Side-chain replacements in a minibinder against a DUF7793 protein

The target was a DUF7793 domain-containing protein from Bacteroidota.

Target sequence: MAHTLSTKLQEATIELSMGLYTIRFHAESVLDLNHVKRVEEARRELVRGGEGPVLVLIPKNVALVEQEALAWMGSPDAMAGVPARAIVVPSSIQVLRDRIRWALFKPSVAFRVFRNPQVAKGWVLDTWYDDQIGHEVDAFVGLESEE

Starting binder sequence: DILNAENLTEAQRERIRRANRAHFLFQLHLRLRRLLSSPSFVASVAAKNPKAPALLAAKAQKMFDDYKRIMAQNEKEEAEDKARKKKKKQ

Co-folded model of the target and the binder:
């Protein structure tokens, strides 16, 4: 069954479809550290195991977005079990975008900020699939030293 | 269709997890087949292991076969659940 599994919280709707988690924050929501942690916890409990790429959509009419909350979403704790995370921010969050870009100076982190949701979705899925393809190729050419 | 997580049994959740895994395998097989259609990619892996192109092609086929098997099993289990529910209501 290729259906979208969904759950709705006060701040966000979380959907799982074809292996991609989408967190869509609601109009007038507040993205502070506690709320984003609660939303991520609910995302992980949507199905047992809770692993997979995550696309986060922040609406134009969001009430508040704290820099600490957006930074946390790219942290090791938030990225556990998440092979890639993309966050789509509206143009009104310019200062926040600069802070998120600063956090992306860590080249090993598969965490990126976008303005365009279609581009973000493509990137997060391609990052996930390309990582897995690399592992498959390495297994057959013997590049993995510690299989 | 959109399914509310609060209303699902563990069997339904497991079938959704399996379907998501199957879709992942389907997408991986497409990407492997695209890479294998690139002469430069084939040359690069064959230089390291001459058998790698054939092994990757076999892996892509297995991914597709696994996708089909998983979706067929899910379909069967869903049909069995529907039949059980229909019988119970009679």
């Amino acid at each position: 069954m290729a259906h979208t599994l969904s759950t709705k919280l006060q701040e966000a709707t979380i959907e799982l479809s074809m292996g991609l988690y989408t967190i869509r924050f609601h109009a007038e929501s507040v993205l502070d550290l506690n709320h984003v942690k609660r939303v991520e916890e609910a995302r992980r409990e949507l199905v047992r195991g809770g692993e997979g790429p995550v696309l986060v959509l922040i609406p134009k009419n969001v009430a508040l977005v704290e820099q600490e909350a957006l930074a946390w979403m790219g942290s090791p704790d938030a990225m556990a079990g998440v092979p890639a995370r993309a966050i789509v921010v509206p143009s009104s969050i310019q200062v926040l975008r600069d802070r998120i870009r600063w956090a992306l100076f860590k080249p090993s982190v598969a965490f990126r900020v976008f303005r365009n949701p279609q581009v973000a979705k493509g990137w997060v899925l391609d990052t996930w699939y390309d990582d897995q393809i690399g592992h498959e190729v390495d297994a057959f050419v013997g590049l993995e030293s510690e299989e | 269709d959109i399914l509310n997580a609060e209303n699902l049994t563990e069997a339904q959740r497991e079938r959704i997890r399996r379907a998501n895994r199957a879709h992942f395998l389907f997408q991986l097989h497409l990407r492997l087949r695209r890479l294998l259609s690139s002469p430069s990619f084939v040359a690069s892996v064959a230089a390291k292991n001459p058998k790698a192109p054939a092994l990757l092609a076999a892996k892509a086929q297995k991914m597709f076969d696994d996708y089909k098997r998983i979706m067929a099993q899910n379909e069967k289990e869903e049909a069995e659940d529907k039949a059980r529910k229909k019988k119970k209501k009679q």

Binding was never measured; all structures and outcomes described here are computational predictions.

The first trial made the replacements D1N, L35V and A52L in the starting binder, the initial parent. D1, in the binder's strand, touched target H3 and formed a backbone hydrogen bond with T4, while the helical L35 and A52 grazed target I133 and F140/V141, respectively. With this variant, binding was expected to decrease. N1 kept the old contacts, L52 reached target F140 and V35 lost touch. Several contacts vanished elsewhere, but no single replacement could be blamed.

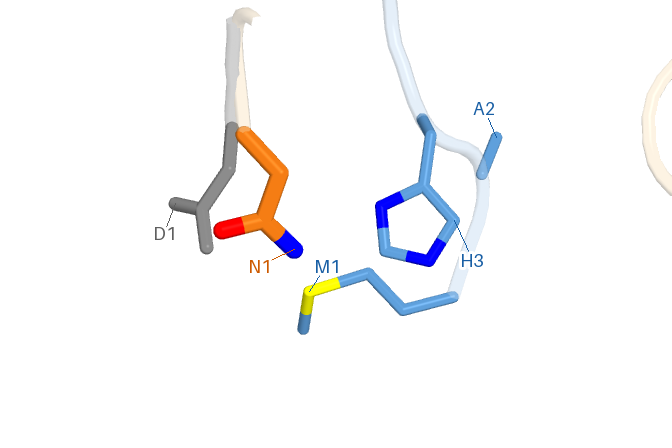
D1N beside target M1, A2 and H3, with the old side chain in gray, the new one in orange and target residues in blue. Here and below, any dashes link polar atoms that lie close in one sampled model; the text goes by what most predictions agree on, which may be fewer bonds.

Trial 2 made the replacement R15Y at a first-helix position with no lasting target contact. Grafting it onto the parent left the predicted grip about the same. The new ring rested against target H3, a contact that apparently added little, and the parent was retained.

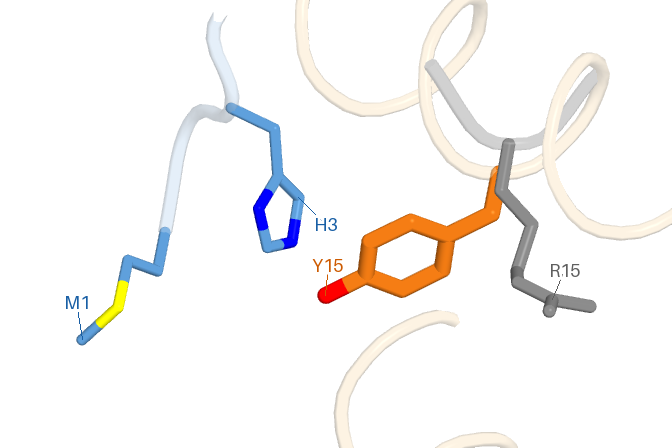
R15Y with target M1 and H3.

Trial 3 combined D1M, at the strand residue touching target H3 and T4, with A19L, at a first-helix position that made no stable contact. Bearing both, the binder was predicted to bind about as strongly as the parent, which stayed. M1 of the binder lost H3 but kept the backbone bond to T4, which needs no particular side chain. L19 only brushed target M1 and H3.

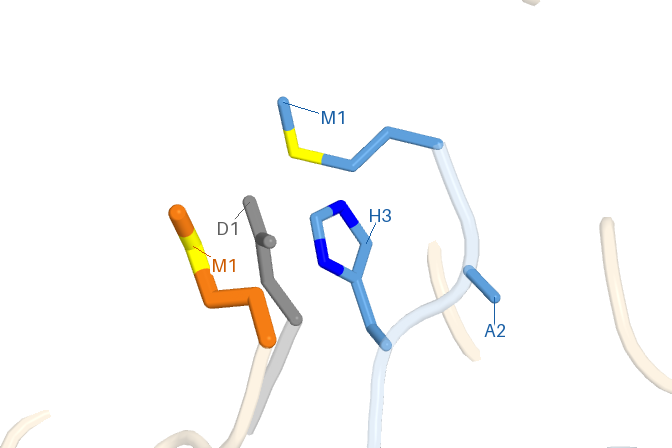
D1M with target M1, A2 and H3.

Trial 4 introduced R31Y and L32P in the first helix. R31 formed a salt bridge with target D126 and lay against Y129 and I133; L32 also touched I133. Binding was expected to fall sharply, and the variant could not be reliably placed on the target. Tyrosine cannot form a salt bridge, and proline lacks the amide hydrogen a helix needs, so either could have contributed.

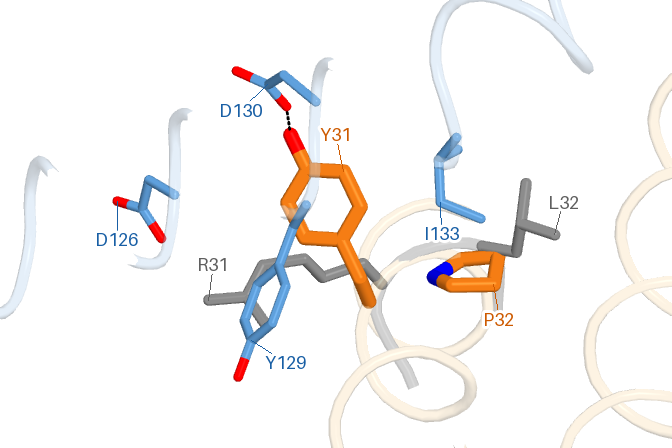
R31Y and L32P with target D126, Y129, D130 and I133.

Trial 5 brought together F24I, Q27F and F41I. In the first helix, F24 sat against target W128, Y129 and Q132, and Q27 against Y129; in the second, F41 touched target V137. Grafting on these replacements loosened the predicted grip. I24 kept only W128 while gaining target G19, F27 added target M18, and I41 made no lasting contact. Isoleucine may have been too short to stand in for the rings, although the effects were not separated.

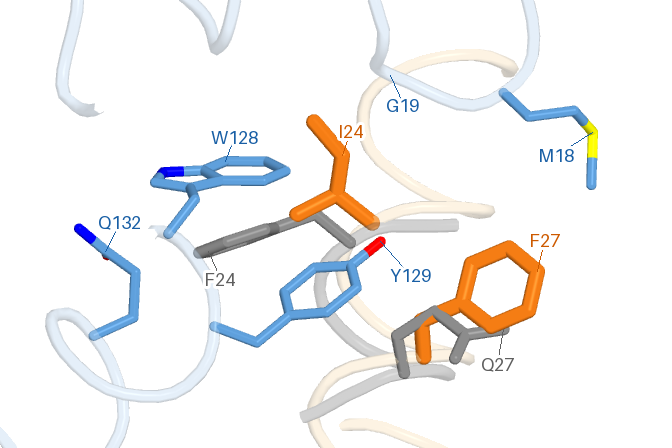
F24I and Q27F with target M18, G19, W128, Y129 and Q132.

Trial 6 placed a tyrosine in each of three helices through R17Y, F41Y and L55Y. R17 touched target R48 and hydrogen-bonded to its backbone, F41 touched target V137, and L55 met F140. The resulting binder was predicted to bind with essentially unchanged strength. Y17 lay along target V47 and R48, Y55 added a hydrogen bond to E136, and Y41 made only glancing contact. Gains and losses may have cancelled, and the parent stood.

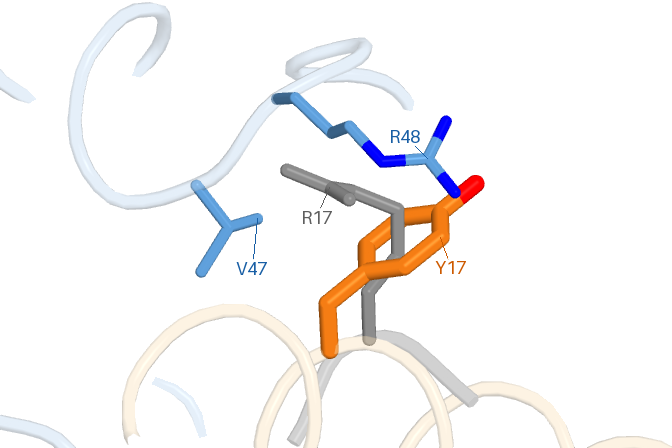
R17Y with target V47 and R48.

Trial 7 tested L8F in the loop following the binder's strand, where the leucine touched target L5. Binding was expected to decrease relative to the parent. F8 still reached L5, but binder D1 and L3 lost their backbone hydrogen bonds to target T4. The bulkier ring probably disturbed the pairing between the binder and target strands.

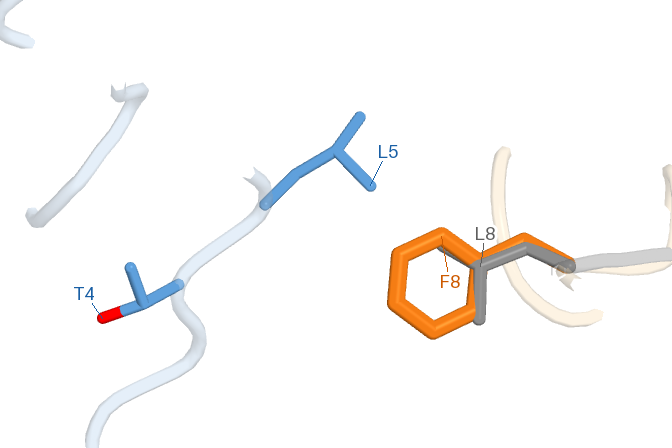
L8F with target T4 and L5.

Trial 8 examined D1N alone, removing the charge from the residue that met target H3 and T4. The predicted grip was about the same, so the parent was kept. N1 preserved the backbone bond to T4 and lost the H3 contact. This suggested that the decline in the first trial involved L35V, A52L or the combination.

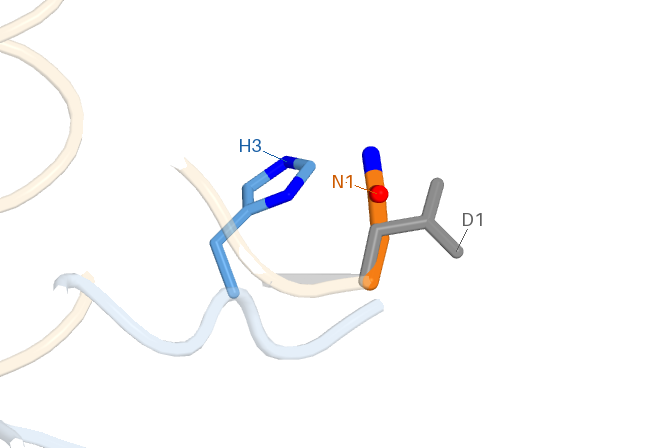
D1N with target H3.

Trial 9 combined A5L, N20D and L28S. The loop residue A5 touched target L5 and made a backbone bond with S6. In the first helix, N20 touched target L16 and G19, hydrogen-bonding to the G19 backbone, and L28 nestled among target Y129, Q132 and I133. This binder was predicted to bind far less strongly, and no dependable arrangement of the complex emerged. Crowding at position 5, the loss of a hydrogen-bond donor at 20 and lost hydrophobic surface at 28 were all plausible causes.

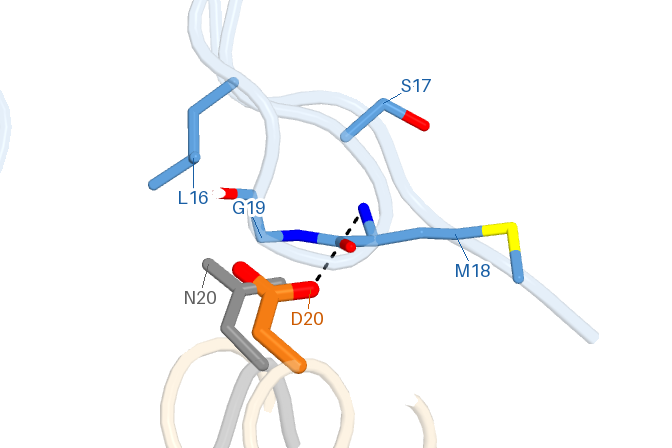
N20D with target L16, S17, M18 and G19.

Trial 10 made the replacements I2T, A19E and K59R. The strand residue I2 grazed target T4 and S6, A19 had no lasting partner, and K59, in the third helix, touched target F140 and formed a salt bridge with E136. Binding was expected to increase, and this variant became the parent. T2 settled against T4, while R59 kept the lysine's interactions and lay more closely along E136. E19 touched target A2 and hydrogen-bonded to both the backbone and side chain of H3. It may have helped anchor the target's N-terminus, though this trial could not apportion credit.

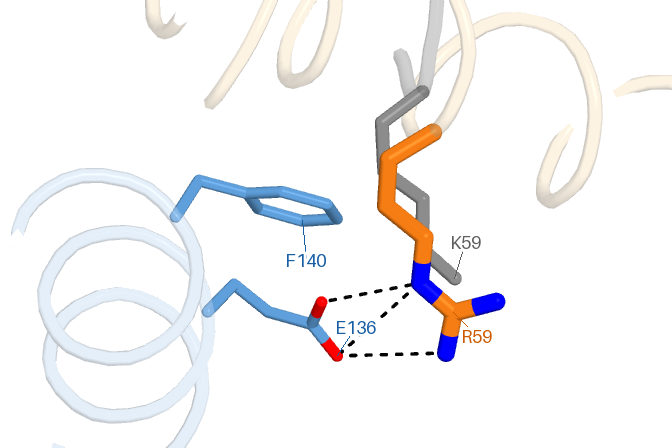
K59R with target E136 and F140.

Trial 11 paired L35F with N49W. L35 skimmed target I133, and the loop residue N49 touched target E144 and hydrogen-bonded to the backbone of F140. Grafting the pair onto the new parent loosened its predicted grip. F35 met I133 and W49 met target V137 and V141, but the hydrogen bond disappeared, as did target contacts of binder F41, K48 and R59. The large rings may have displaced their neighbors.

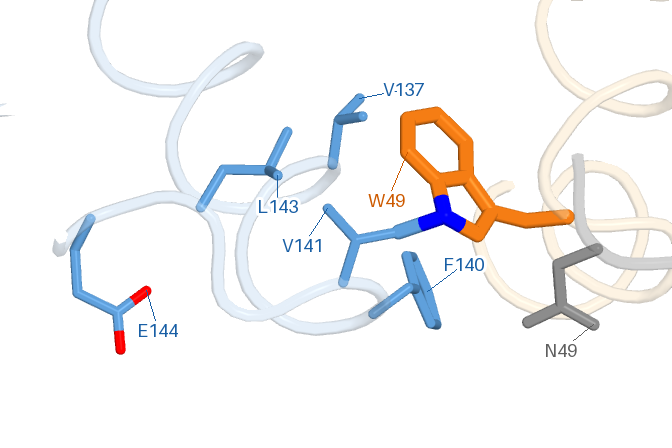
N49W with target V137, F140, V141, L143 and E144.

Trial 12 tested R31V. In this parent, R31 formed salt bridges with target D126 and D130 and lay against Y129 and I133. Bearing valine, the binder was predicted to bind less strongly. V31 kept the nonpolar contacts but neither salt bridge, which pointed to the value of a positive charge beside these aspartates.

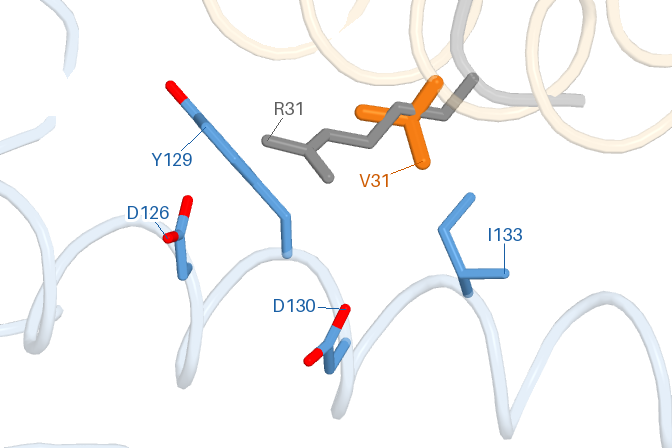
R31V with target D126, Y129, D130 and I133.

Trial 13 combined R17E and A52W. R17 touched target V47 and R48, bringing like charges together, and A52 made slight contact with target F140 and V141. Binding was expected to stay level, and the parent remained. E17 formed a salt bridge with R48 and bonded to its backbone, while W52 covered target F140, V141 and E144. Losses elsewhere, including the bridge from binder R31 to target D130, may have offset these gains.

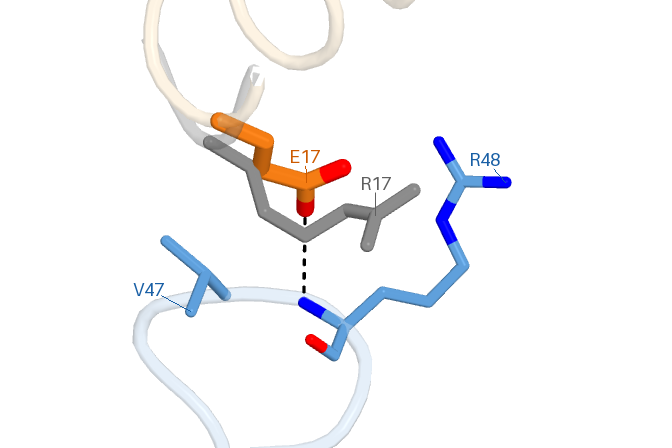
R17E with target V47 and R48.

Trial 14 made the replacement N20S, where the asparagine touched target L16 and G19 and hydrogen-bonded to the G19 backbone. Grafting in serine improved the predicted grip, and the variant became the parent. S20 kept the hydrogen bond but gave up the other contacts. A smaller donor may have fitted more comfortably against this target loop, although no added contact explained the gain.

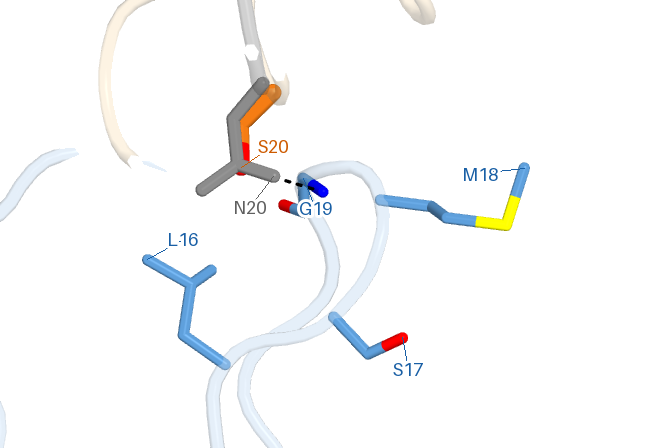
N20S with target L16, S17, M18 and G19.

Trial 15 tested L56Y in the third helix, where the leucine rested against target V137 and F140. Bearing tyrosine, the binder was predicted to bind less strongly. Y56 kept both contacts and added a hydrogen bond to the V137 backbone. The contacts thus did not explain the decline; perhaps the ring was too large for the site.

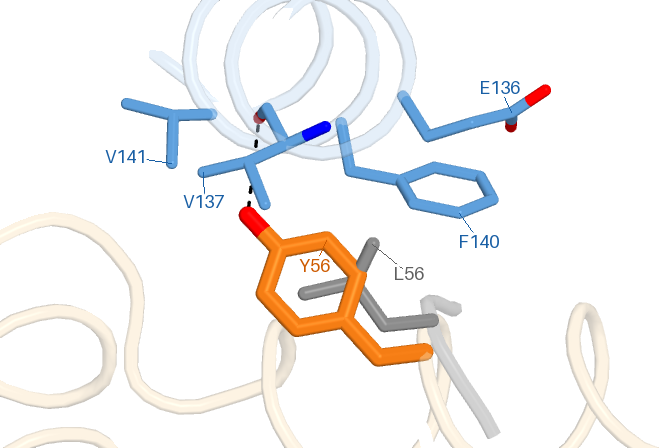
L56Y with target E136, V137, F140 and V141.

Trial 16 introduced R17I, E19K and L56I. R17 touched target V47, E19 touched target A2 and was hydrogen-bonded to H3, and L56 met target V137 and F140. Binding was expected to decrease. I17 added target L5 and I56 kept the leucine's partners, whereas K19 bonded to the H3 side chain but lost its backbone and A2. Weaker anchoring of the target's N-terminus was one possible cause.

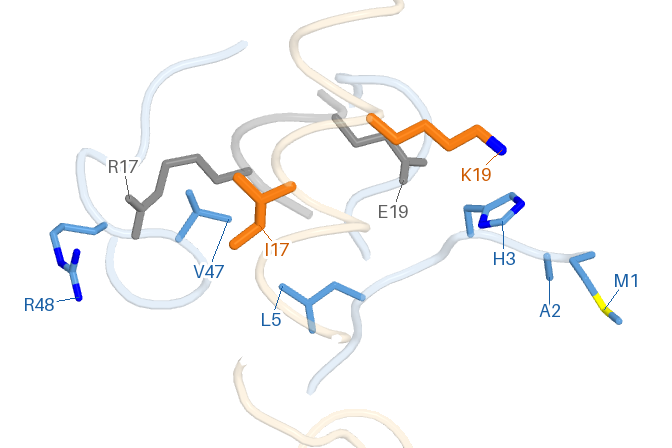
E19K and R17I with target M1, A2, H3, L5, V47 and R48.

Trial 17 paired I16F with M63F. I16, in the first helix, touched target H3 and L5, and M63, in the third, touched target E136. Together the replacements loosened the predicted grip. F63 retained E136 and F16 additionally reached target T4 and L16, but binder S20 lost its bond to target G19, and R31 and L32 lost contact with target I133. The ring at position 16 may have nudged the first helix out of place.

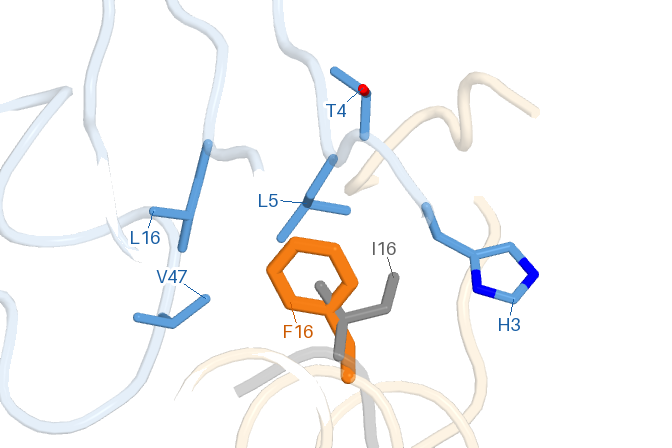
I16F with target H3, T4, L5, L16 and V47.

Trial 18 tested E19I alone, replacing the glutamate that touched target A2 and hydrogen-bonded to H3. The binder was predicted to bind less strongly than the parent. I19 made no persistent target contact. Since alanine and leucine had also engaged poorly here, the position appeared to call for a polar side chain able to reach H3.

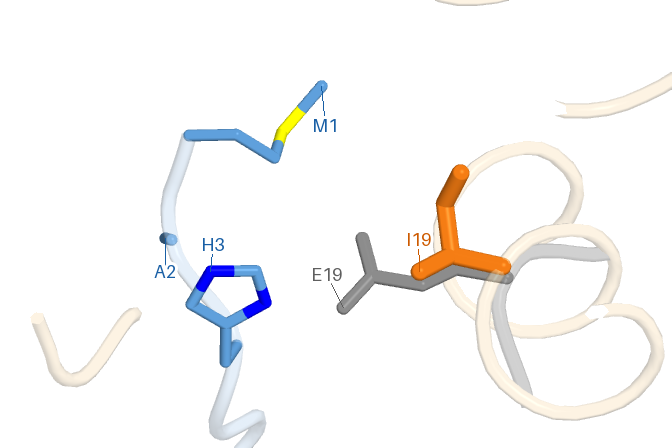
E19I with target M1, A2 and H3.

Trial 19 combined L8A with M63F. In this parent, L8 only grazed target L5, while M63 touched target E136. Binding was expected to increase, and both replacements were kept. A8 and F63 retained those same contacts, while binder I16 gained target L16 and N49 gained target V141. Less bulk at position 8 may have let the strand and helix settle, consistent with the L8F result, but neither replacement was tested alone.

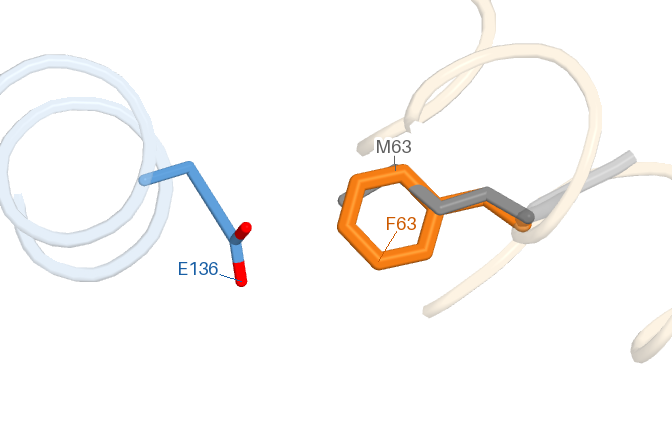
M63F with target E136.

This variant was the best design overall. It carried I2T, L8A, A19E, N20S, K59R and M63F, and was predicted to bind far better than the starting binder, through a confidently modelled interface.

Final binder sequence: DTLNAENATEAQRERIRRESRAHFLFQLHLRLRRLLSSPSFVASVAAKNPKAPALLAARAQKFFDDYKRIMAQNEKEEAEDKARKKKKKQ

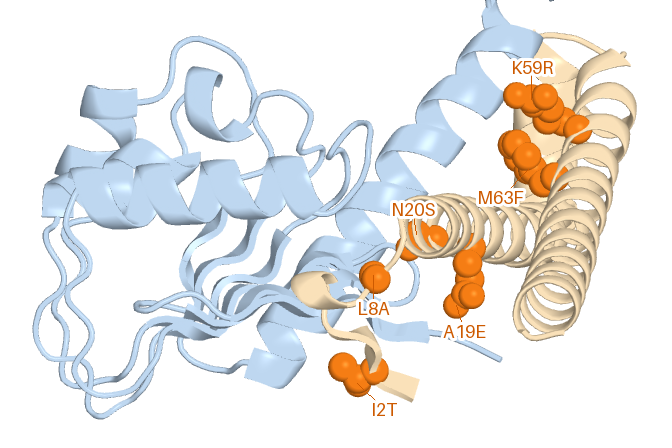
The final complex, with the target in pale blue, the binder in pale orange and side chains that differ from the start as orange spheres.

At the N-terminal strand of this target, the predictions favored backbone pairing of binder positions 1, 3 and 5 with target T4 and S6, with some freedom in the side chain at position 1. Nearby, they favored glutamate at binder position 19 to bond with target H3, and a small hydrogen-bond donor, serine, at 20 to meet the target G19 backbone.

Along the target's C-terminal helical surface, the favored design placed binder F24 and L28 against the W128, Y129, Q132 and I133 patch, and F41, V45, L55 and L56 against target V137, F140 and V141. These hydrophobic contacts were accompanied by arginine at binder position 31 for target D126 and D130, a basic residue at 59 for target E136, and asparagine at 49 for the target F140 backbone.

The predictions disfavored removing the charge at binder position 31, making 19 nonpolar, and putting the tested aromatic rings at 8 or 56. Large rings at 16 or 49, proline at 32 and serine at 28 were also suspect, though tested only in combinations. Overall, the predictions favored well-placed polar groups and side chains that fitted the available space over added bulk.